# Minibinder substitutions against dTDP-4-dehydrorhamnose 3,5-epimerase

The target is dTDP-4-dehydrorhamnose 3,5-epimerase from an unclassified member of the Chloroflexota, and the binder is a 65-residue minibinder.

Target sequence: MSSRIPGVERHALTPHTDPRGTLRELWRRSSQPIEVRQVLVTSSTAGTLRGMHYHLRQSDLCYVVTGAIFMALVDLRSDPRVKEEIRLGDSESIFIPPGVAHGYATEKGATVCYLLTEEVDGSDEFGFRYDDRDAAIRWPIAQPTLSPRDRDAGTLAAAGSAVRAHLGRPVGSVR

Starting binder sequence: MRPITREDLEEIVRQNPGSAYARRLARIIEVRAAFGLFDESGALLPGPLPPEARAQQQEIIDADR

Computed backbone of the complex, before any changes:
């Protein structure tokens, strides 16, 4: 499986099953040389939507441990924007680079694991409304359960402007 | 890796008036500035945060949950 959005990577995970259950390798540094700095697990009840979220520096490796999600991706780095809507279960992980907005809804509930390339400290967490008219995401849930932050988020237009402005600023030194 | 700058954060605040993201971020900018955590070019200094700065940022995050 591949994504139309540059830098988004979908990785099939190989299950190893015996009478005790199933083992899957989620991540191995030698094959995915990302610098993991924090690992988070969310448990989302049926009808929950988390998003839309984006970062200016952080990348996320995302995996559905149990259940299933409908994930939306919006490339904020380009104009016109590219959108992708995918269903994810436990058969794949997805890597999401900075500047790609992401969110998910789960009709029946899900546990989702994130391997993050930054420690979350509030300074690189931004978003826009899940139901933004220009994003026009076809969510499978009409009235999702949202955090107050996600309910009170801004527009896709503002998010896109912020990401492109960030990418256009001069870099003070070469690293 | 392009650093996040104070200008990036302030632009997001200006572009999202009245949003929870903007209010939270404005307070985080204030904490970072108070502890000298932007360099001369305005770039966020990389972590880890000093303990007092981390505590103040955590209060902002917790209050807005």

Nobody has measured an affinity for any of these designs: the structures and the binding outcomes below are all computed predictions.

## Trial 1: L9V

The first substitution was made in the starting design. Leu9 sits in the binder's first helix, where its side chain packed against Phe126 of the target. Valine is also nonpolar, but one carbon shorter.

Per the model, L9V probably impairs recognition of the target, and by a large margin. The starting design stayed the best so far. Val9 lost the packing on Phe126 and only grazed the target's Ser123. Small gains elsewhere, including Arg24 of the binder packing on the target's Arg149, did not make up for it. The likely reason is size: valine seems too short to fill the space against that aromatic ring.

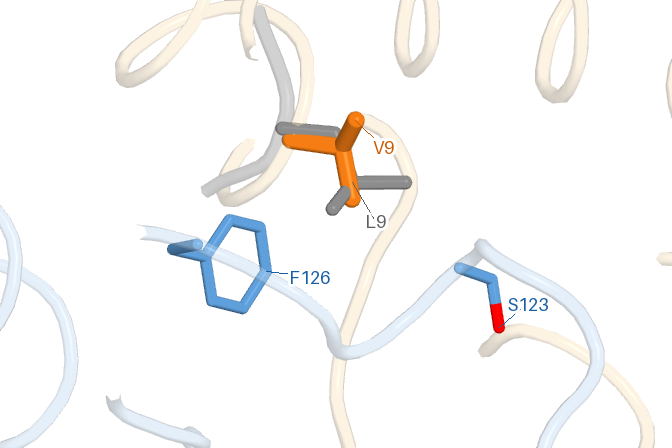
Close-up of L9V, with the old side chain in gray, the new one in orange, and the target's Ser123 and Phe126 in blue. These views use one predicted model apiece and draw its polar contacts as dashes; a bond that most other predictions lack is treated as absent in the text.

## Trial 2: L44N

Leu44 lies in a binder loop, at the edge of the interface, where it made only slight contact with Ser123 of the target. This substitution put a polar amide in place of a greasy side chain.

Bearing the L44N substitution, the binder was predicted to bind the target with about unchanged strength, so it was not carried forward. Asn44 formed a hydrogen bond with Ser123. A polar side chain suits a serine, but one hydrogen bond replacing one weak nonpolar contact may simply have come out even.

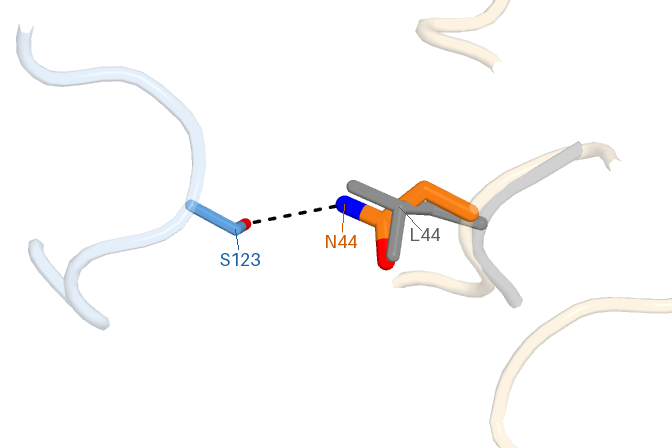
Close-up of L44N, with the target's Ser123.

## Trial 3: S19N/R32K

Two substitutions were made together. Ser19, in the loop just before the second helix, brushed against the target's Asp152, Ala153 and Gly154. Arg32, in the second helix, held a salt bridge with the target's Asp121 and a hydrogen bond to its Ser123.

The predicted effect of S19N/R32K on binding was favorable, and plainly so. Both substitutions were kept, making this the best design so far. Asn19 packed on Asp152 and its side chain hydrogen-bonded to that residue's backbone. Lys32 kept the salt bridge with Asp121 but gave up the hydrogen bond to Ser123. The longer, polar Asn19 may account for some of the gain, but the pair was never split, so neither substitution can claim the credit.

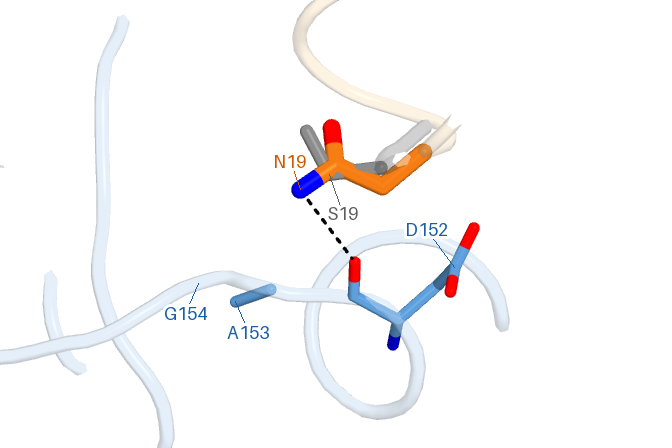
Close-up of S19N, with the target's Asp152, Ala153 and Gly154.

## Trial 4: L44W

Position 44 came up again, this time with a large aromatic side chain. As before, Leu44 was only grazing Ser123 of the target.

Per the model, L44W probably lowers affinity for the target, and the predicted drop was large. The best design so far did not change. Trp44 packed on the target's Asp121, and no listed contact was lost, so the contacts do not fully explain the result. One plausible reading is that a bulky, mostly nonpolar ring is a poor partner for a charged aspartate.

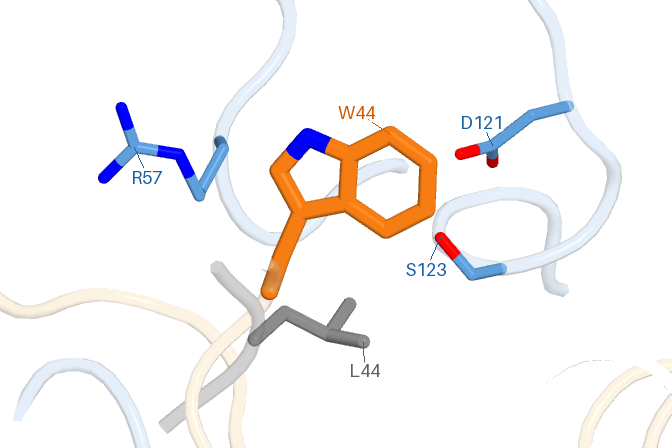
Close-up of L44W, with the target's Arg57, Asp121 and Ser123.

## Trial 5: A20R/Q57A/I61M

Three substitutions went in together. Ala20, at the start of the second helix, packed on the target's Arg149 and Asp152, and its backbone hydrogen-bonded to Asp152. In the third helix, Gln57 barely reached the target's Asp121, while Ile61 packed on Val120, Asp121 and Gly122.

For the binder carrying A20R/Q57A/I61M, the association with the target was predicted to be favored over the running best. All three were carried forward. Arg20 kept the contacts of Ala20 and extended onto the target's Pro148. Met61 covered the same three residues as Ile61, and Ala57 still made only slight contact. The added reach of Arg20 is the clearest local change and may have helped, though the trio was not separated.

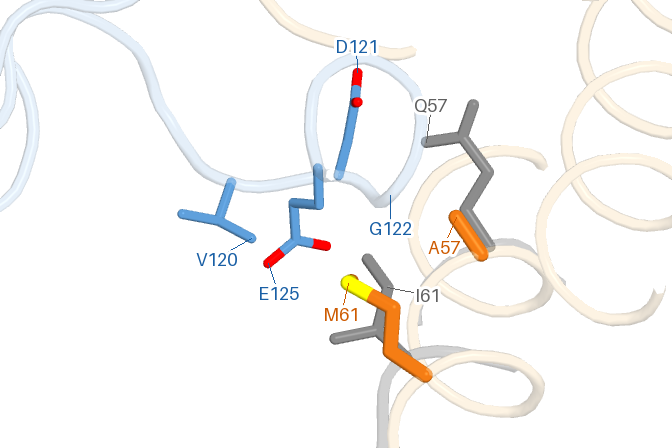
Close-up of I61M and Q57A, with the target's Val120, Asp121, Gly122 and Glu125.

## Trial 6: L9I/E11D/L25S

All three of these positions are in the binder's helices. Leu9 and Leu25 both packed on Phe126 of the target, while Glu11 had no lasting contact with it.

Under the L9I/E11D/L25S variant, interaction with the target was predicted to be strongly disfavoured, and the best design so far stood. Ile9 still packed on Phe126. Ser25 did not, and instead hydrogen-bonded through its side chain to the backbone of the target's Gly122. Asp11 remained without contact. A small polar serine is probably a poor replacement for leucine beside an aromatic ring, but the three substitutions cannot be told apart here.

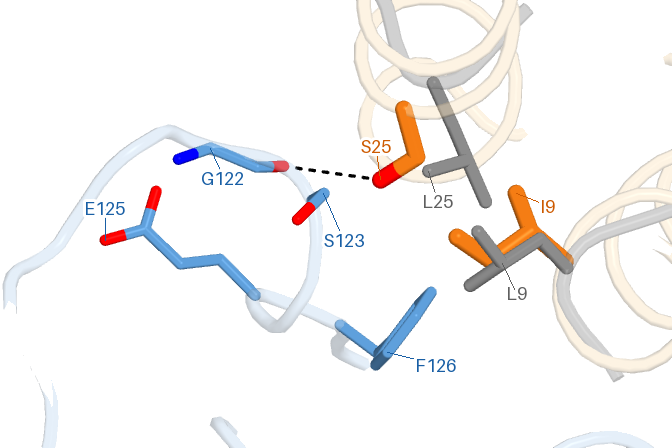
Close-up of L25S and L9I, with the target's Gly122, Ser123, Glu125 and Phe126.

## Trial 7: R2L/S41N/L49A

Arg2, near the binder's N-terminus, packed on the target's His166, Leu167 and Val171, and its side chain hydrogen-bonded to the backbone of His166, Leu167 and Arg169. Leu49, in a loop, packed on Asp121 of the target. Ser41, also in a loop, had no steady contact.

Per the model, R2L/S41N/L49A probably impairs recognition of the target, again by a large margin, so none of it was kept. Leu2 still packed on His166 and Leu167, but without any hydrogen bonds. Ala49 lost Asp121, and Asn41 gained nothing. Leucine's side chain cannot hydrogen-bond, which may explain part of the loss.

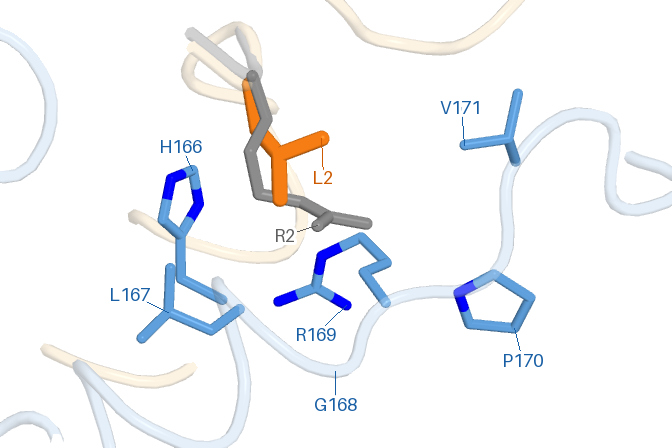
Close-up of R2L, with the target's His166, Leu167, Gly168, Arg169, Pro170 and Val171.

## Trial 8: R2L/E7K/R24K

R2L returned with two different partners. Glu7, in the first helix, packed on the target's Arg169 and formed a salt bridge with it. Arg24, in the second helix, paired with the target's Glu125 while packing on its Arg149, a residue of like charge.

Bearing the R2L/E7K/R24K substitutions, the binder was predicted to bind the target far less strongly, and the best design so far remained in place. Leu2 again kept only its packing on His166 and Leu167. Lys7 and Lys24 had no steady contact at all. Lys7 places a positive charge where Arg169 had a negative partner, a likely contributor, although the trial does not isolate it.

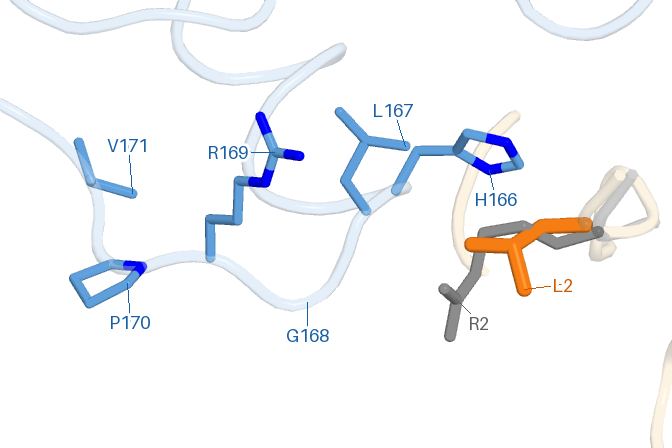
Close-up of R2L in the R2L/E7K/R24K variant, with the target's His166, Leu167, Gly168, Arg169, Pro170 and Val171.

## Trial 9: R54F/R65K

Arg54, in the third helix, had no steady contact with the target at this stage. Arg65, the binder's last residue, only skimmed the target's Ser147 and Arg149.

The predicted effect of R54F/R65K on binding was detrimental, though not drastically so, and neither substitution was kept. Phe54 only just touched Val120 of the target. Lys65 gained backbone hydrogen bonds to Ser147 and Arg149, while Arg2 lost one of its own, to the backbone of His166. These mixed changes do not clearly explain the result.

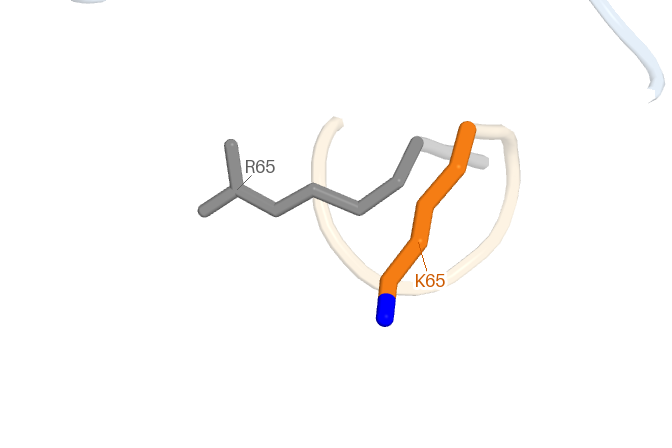
Close-up of R65K, where no target residue is close enough to be drawn.

## Trial 10: P17A

Pro17 sits in the loop between the first and second helices. It had no steady contact with the target.

Per the model, P17A probably boosts affinity for the target. It was carried forward as the best design so far. Ala17 did not touch the target either. The changes appeared elsewhere: the side chain of Arg54 now hydrogen-bonded to the backbone of the target's Val120, and the backbone of Asp64 to Arg149. Any benefit must therefore be indirect, and the contacts do not show how it arises.

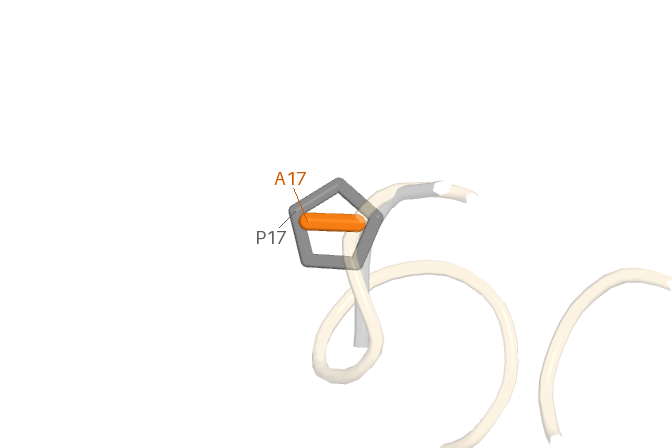
Close-up of P17A, where no target residue is close enough to be drawn.

## Trial 11: R54E

In the design now being modified, Arg54 was engaged. It formed a salt bridge with the target's Glu119, packed on Asp121 and hydrogen-bonded to the backbone of Val120. This substitution reversed its charge.

For the binder carrying R54E, the association with the target was predicted to be disfavored relative to the running best, so Arg54 stayed. Glu54 lost all of those contacts and sat near Glu119, negative beside negative. Charge repulsion is the likely reason, and here there was only one substitution to consider.

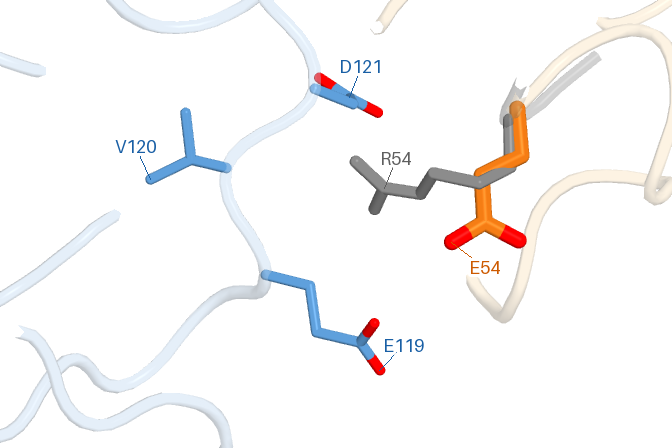
Close-up of R54E, with the target's Glu119, Val120 and Asp121.

## Trial 12: R2I/R54T

This pair replaced two arginines at once: Arg2, on the target's His166, Leu167, Arg169 and Val171, and Arg54, on Glu119, Val120 and Asp121.

Under the R2I/R54T variant, interaction with the target was predicted to be disfavoured by a wide margin, and both arginines were retained. Ile2 still packed on His166 and Leu167, with a backbone hydrogen bond to His166, but lost Val171 and the side-chain hydrogen bonds. Thr54 made no steady contact. Neither new side chain carries a charge or has arginine's reach, which probably hurt, though the shares of the two cannot be separated.

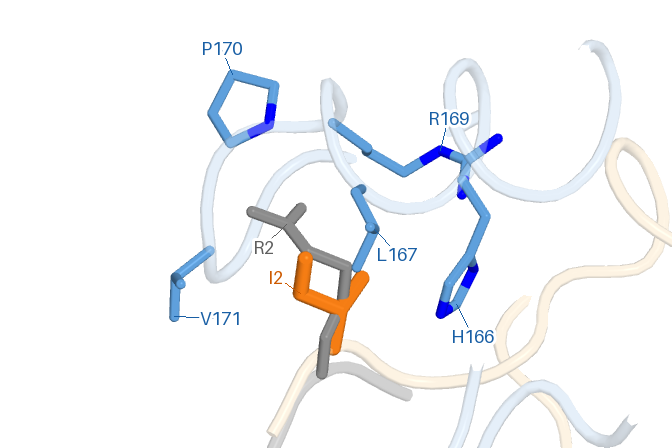
Close-up of R2I, with the target's His166, Leu167, Arg169, Pro170 and Val171.

## Trial 13: K32A

Lys32, carried since S19N/R32K, formed a salt bridge with Asp121 of the target. Alanine removes both the charge and most of the side chain.

Per the model, K32A probably impairs recognition of the target, and severely. Lys32 was kept. Ala32 touched nothing, and the salt bridges from Arg24 to Glu125 and from Arg54 to Glu119 disappeared from the model as well. Losing a positive charge opposite an aspartate is the simplest explanation.

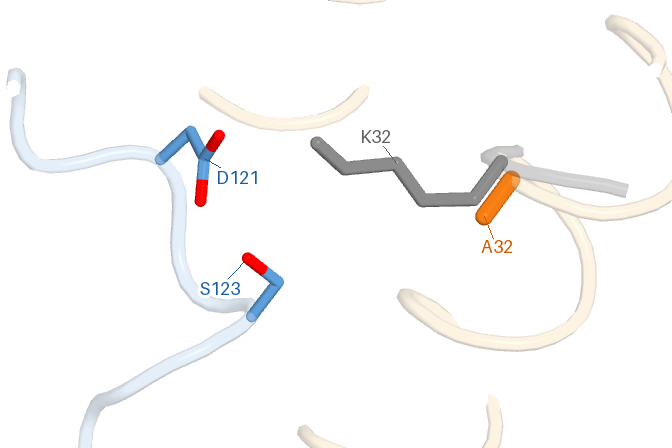
Close-up of K32A, with the target's Asp121 and Ser123.

## Trial 14: R24Y/K32F

Both substitutions put an aromatic residue in place of a positive one in the second helix. Arg24 paired with the target's Glu125 and packed on Arg149, and Lys32 paired with Asp121.

Bearing the R24Y/K32F substitutions, the binder was predicted to bind the target less strongly, and the best design so far was unchanged. Tyr24 packed on Gly122 and Arg149, and its side chain hydrogen-bonded to the backbone of Gly122. Phe32 packed on Ser123. The new contacts were real in the model, but two salt bridges to acidic residues were gone, and that probably outweighed them.

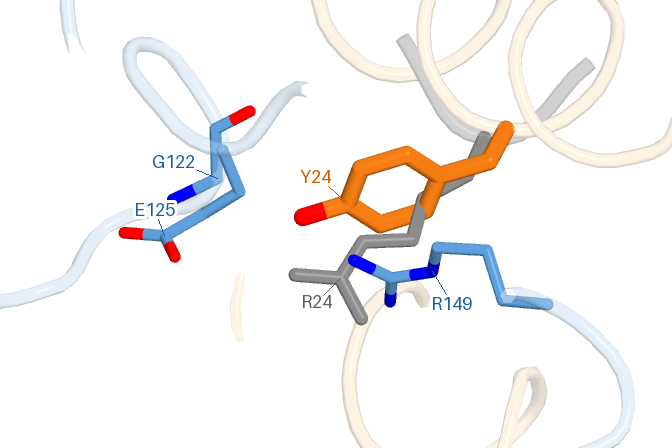
Close-up of R24Y, with the target's Gly122, Glu125 and Arg149.

## Trial 15: R20P/D64L/R65A

Arg20 packed on the target's Pro148, Arg149 and Asp152, with a backbone hydrogen bond to Asp152. The backbone of Asp64, near the C-terminus, hydrogen-bonded to Arg149, and Arg65 barely met Ser147 and Arg149.

The predicted effect of R20P/D64L/R65A on binding was strongly detrimental, and nothing was carried forward. Pro20 kept only the packing on Asp152, while Leu64 and Ala65 had no steady contact. Proline has no backbone N–H to offer and a much shorter side chain than arginine, which may matter here, but three changes were made together.

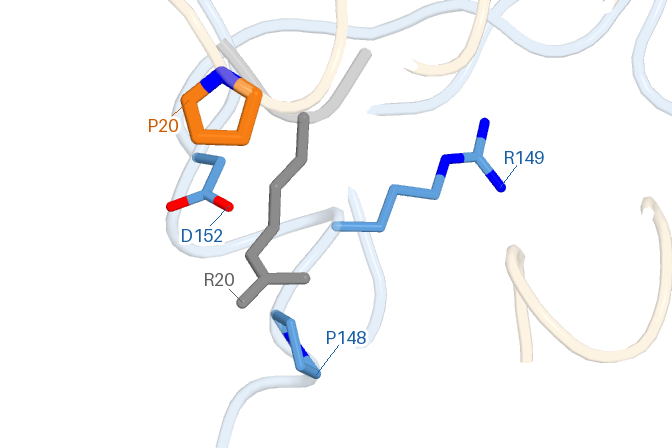
Close-up of R20P, with the target's Pro148, Arg149 and Asp152.

## Trial 16: L9R/I12K/M61L

Leu9 and Ile12, in the first helix, both packed on the target's Phe126, with Ile12 also on Ala162. Met61, in the third helix, covered Val120, Asp121 and Gly122.

Per the model, L9R/I12K/M61L probably lowers affinity for the target, by a large margin, and the best design so far held. The model could not place this variant reliably on the target, so no new contacts can be described. Two positive charges facing a nonpolar patch are a likely cause, with the part played by Leu61 unknown.

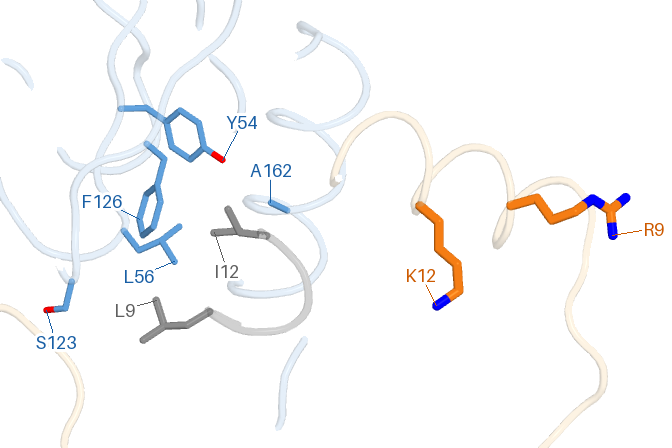
Close-up of I12K and L9R, with the variant laid onto the earlier design's pose, and the target's Tyr54, Leu56, Ser123, Phe126 and Ala162.

## The final design

The overall best is the design reached with P17A. It carries S19N, R32K, A20R, Q57A, I61M and P17A, and is predicted to bind far more strongly than the starting design.

Final binder sequence: MRPITREDLEEIVRQNAGNRYARRLARIIEVKAAFGLFDESGALLPGPLPPEARAQAQEIMDADR

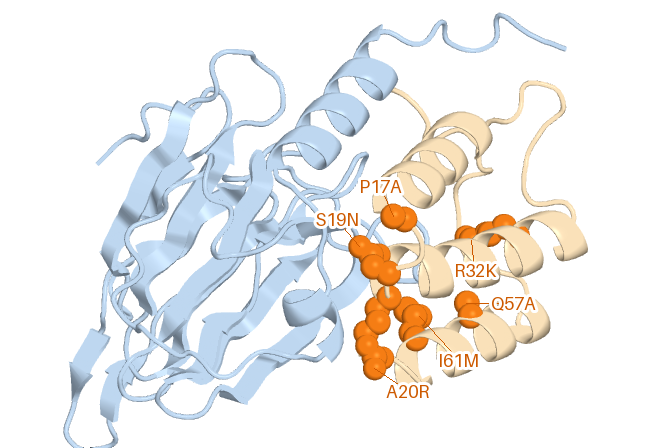
The whole final complex, with the target in pale blue, the binder in pale orange, and the side chains that differ from the start as orange spheres.

## What this target wants from a binder

The predictions favor a nonpolar core around the target's Phe126, filled by Leu9, Ile12 and Leu25 of the binder. Position 9 has the firmest evidence, since shortening it to valine was costly on its own. Serine at 25 and lysine at 12 appeared only in losing combinations, so the case there is weaker.

Around that core, the predictions favor positive side chains facing the target's acidic residues. Position 32 needs a positive charge for Asp121: lysine served in an improving pair, while alanine alone was very costly. Position 54 favors arginine near Glu119, and glutamate alone was harmful. Arginine at 24, facing Glu125, looks useful too, but its replacements were only tried alongside others.

At the N-terminal end, Arg2 suits the exposed backbone around His166 to Arg169. Leucine and isoleucine both fared badly there, always in company. Glu7 offers a negative partner to Arg169, and its reversal to lysine was likewise tested only in a group.

Near Asp152, Asn19 and Arg20 both arrived in improving combinations, so they are reasonable choices rather than proven ones. Position 44 tolerates asparagine but not tryptophan. P17A is a reminder that a residue without contacts can still shift the prediction.

What the predictions advise against is trimming the side chains on Phe126, putting charge into that nonpolar patch, and removing or reversing the positive charges that face Asp121 and Glu119.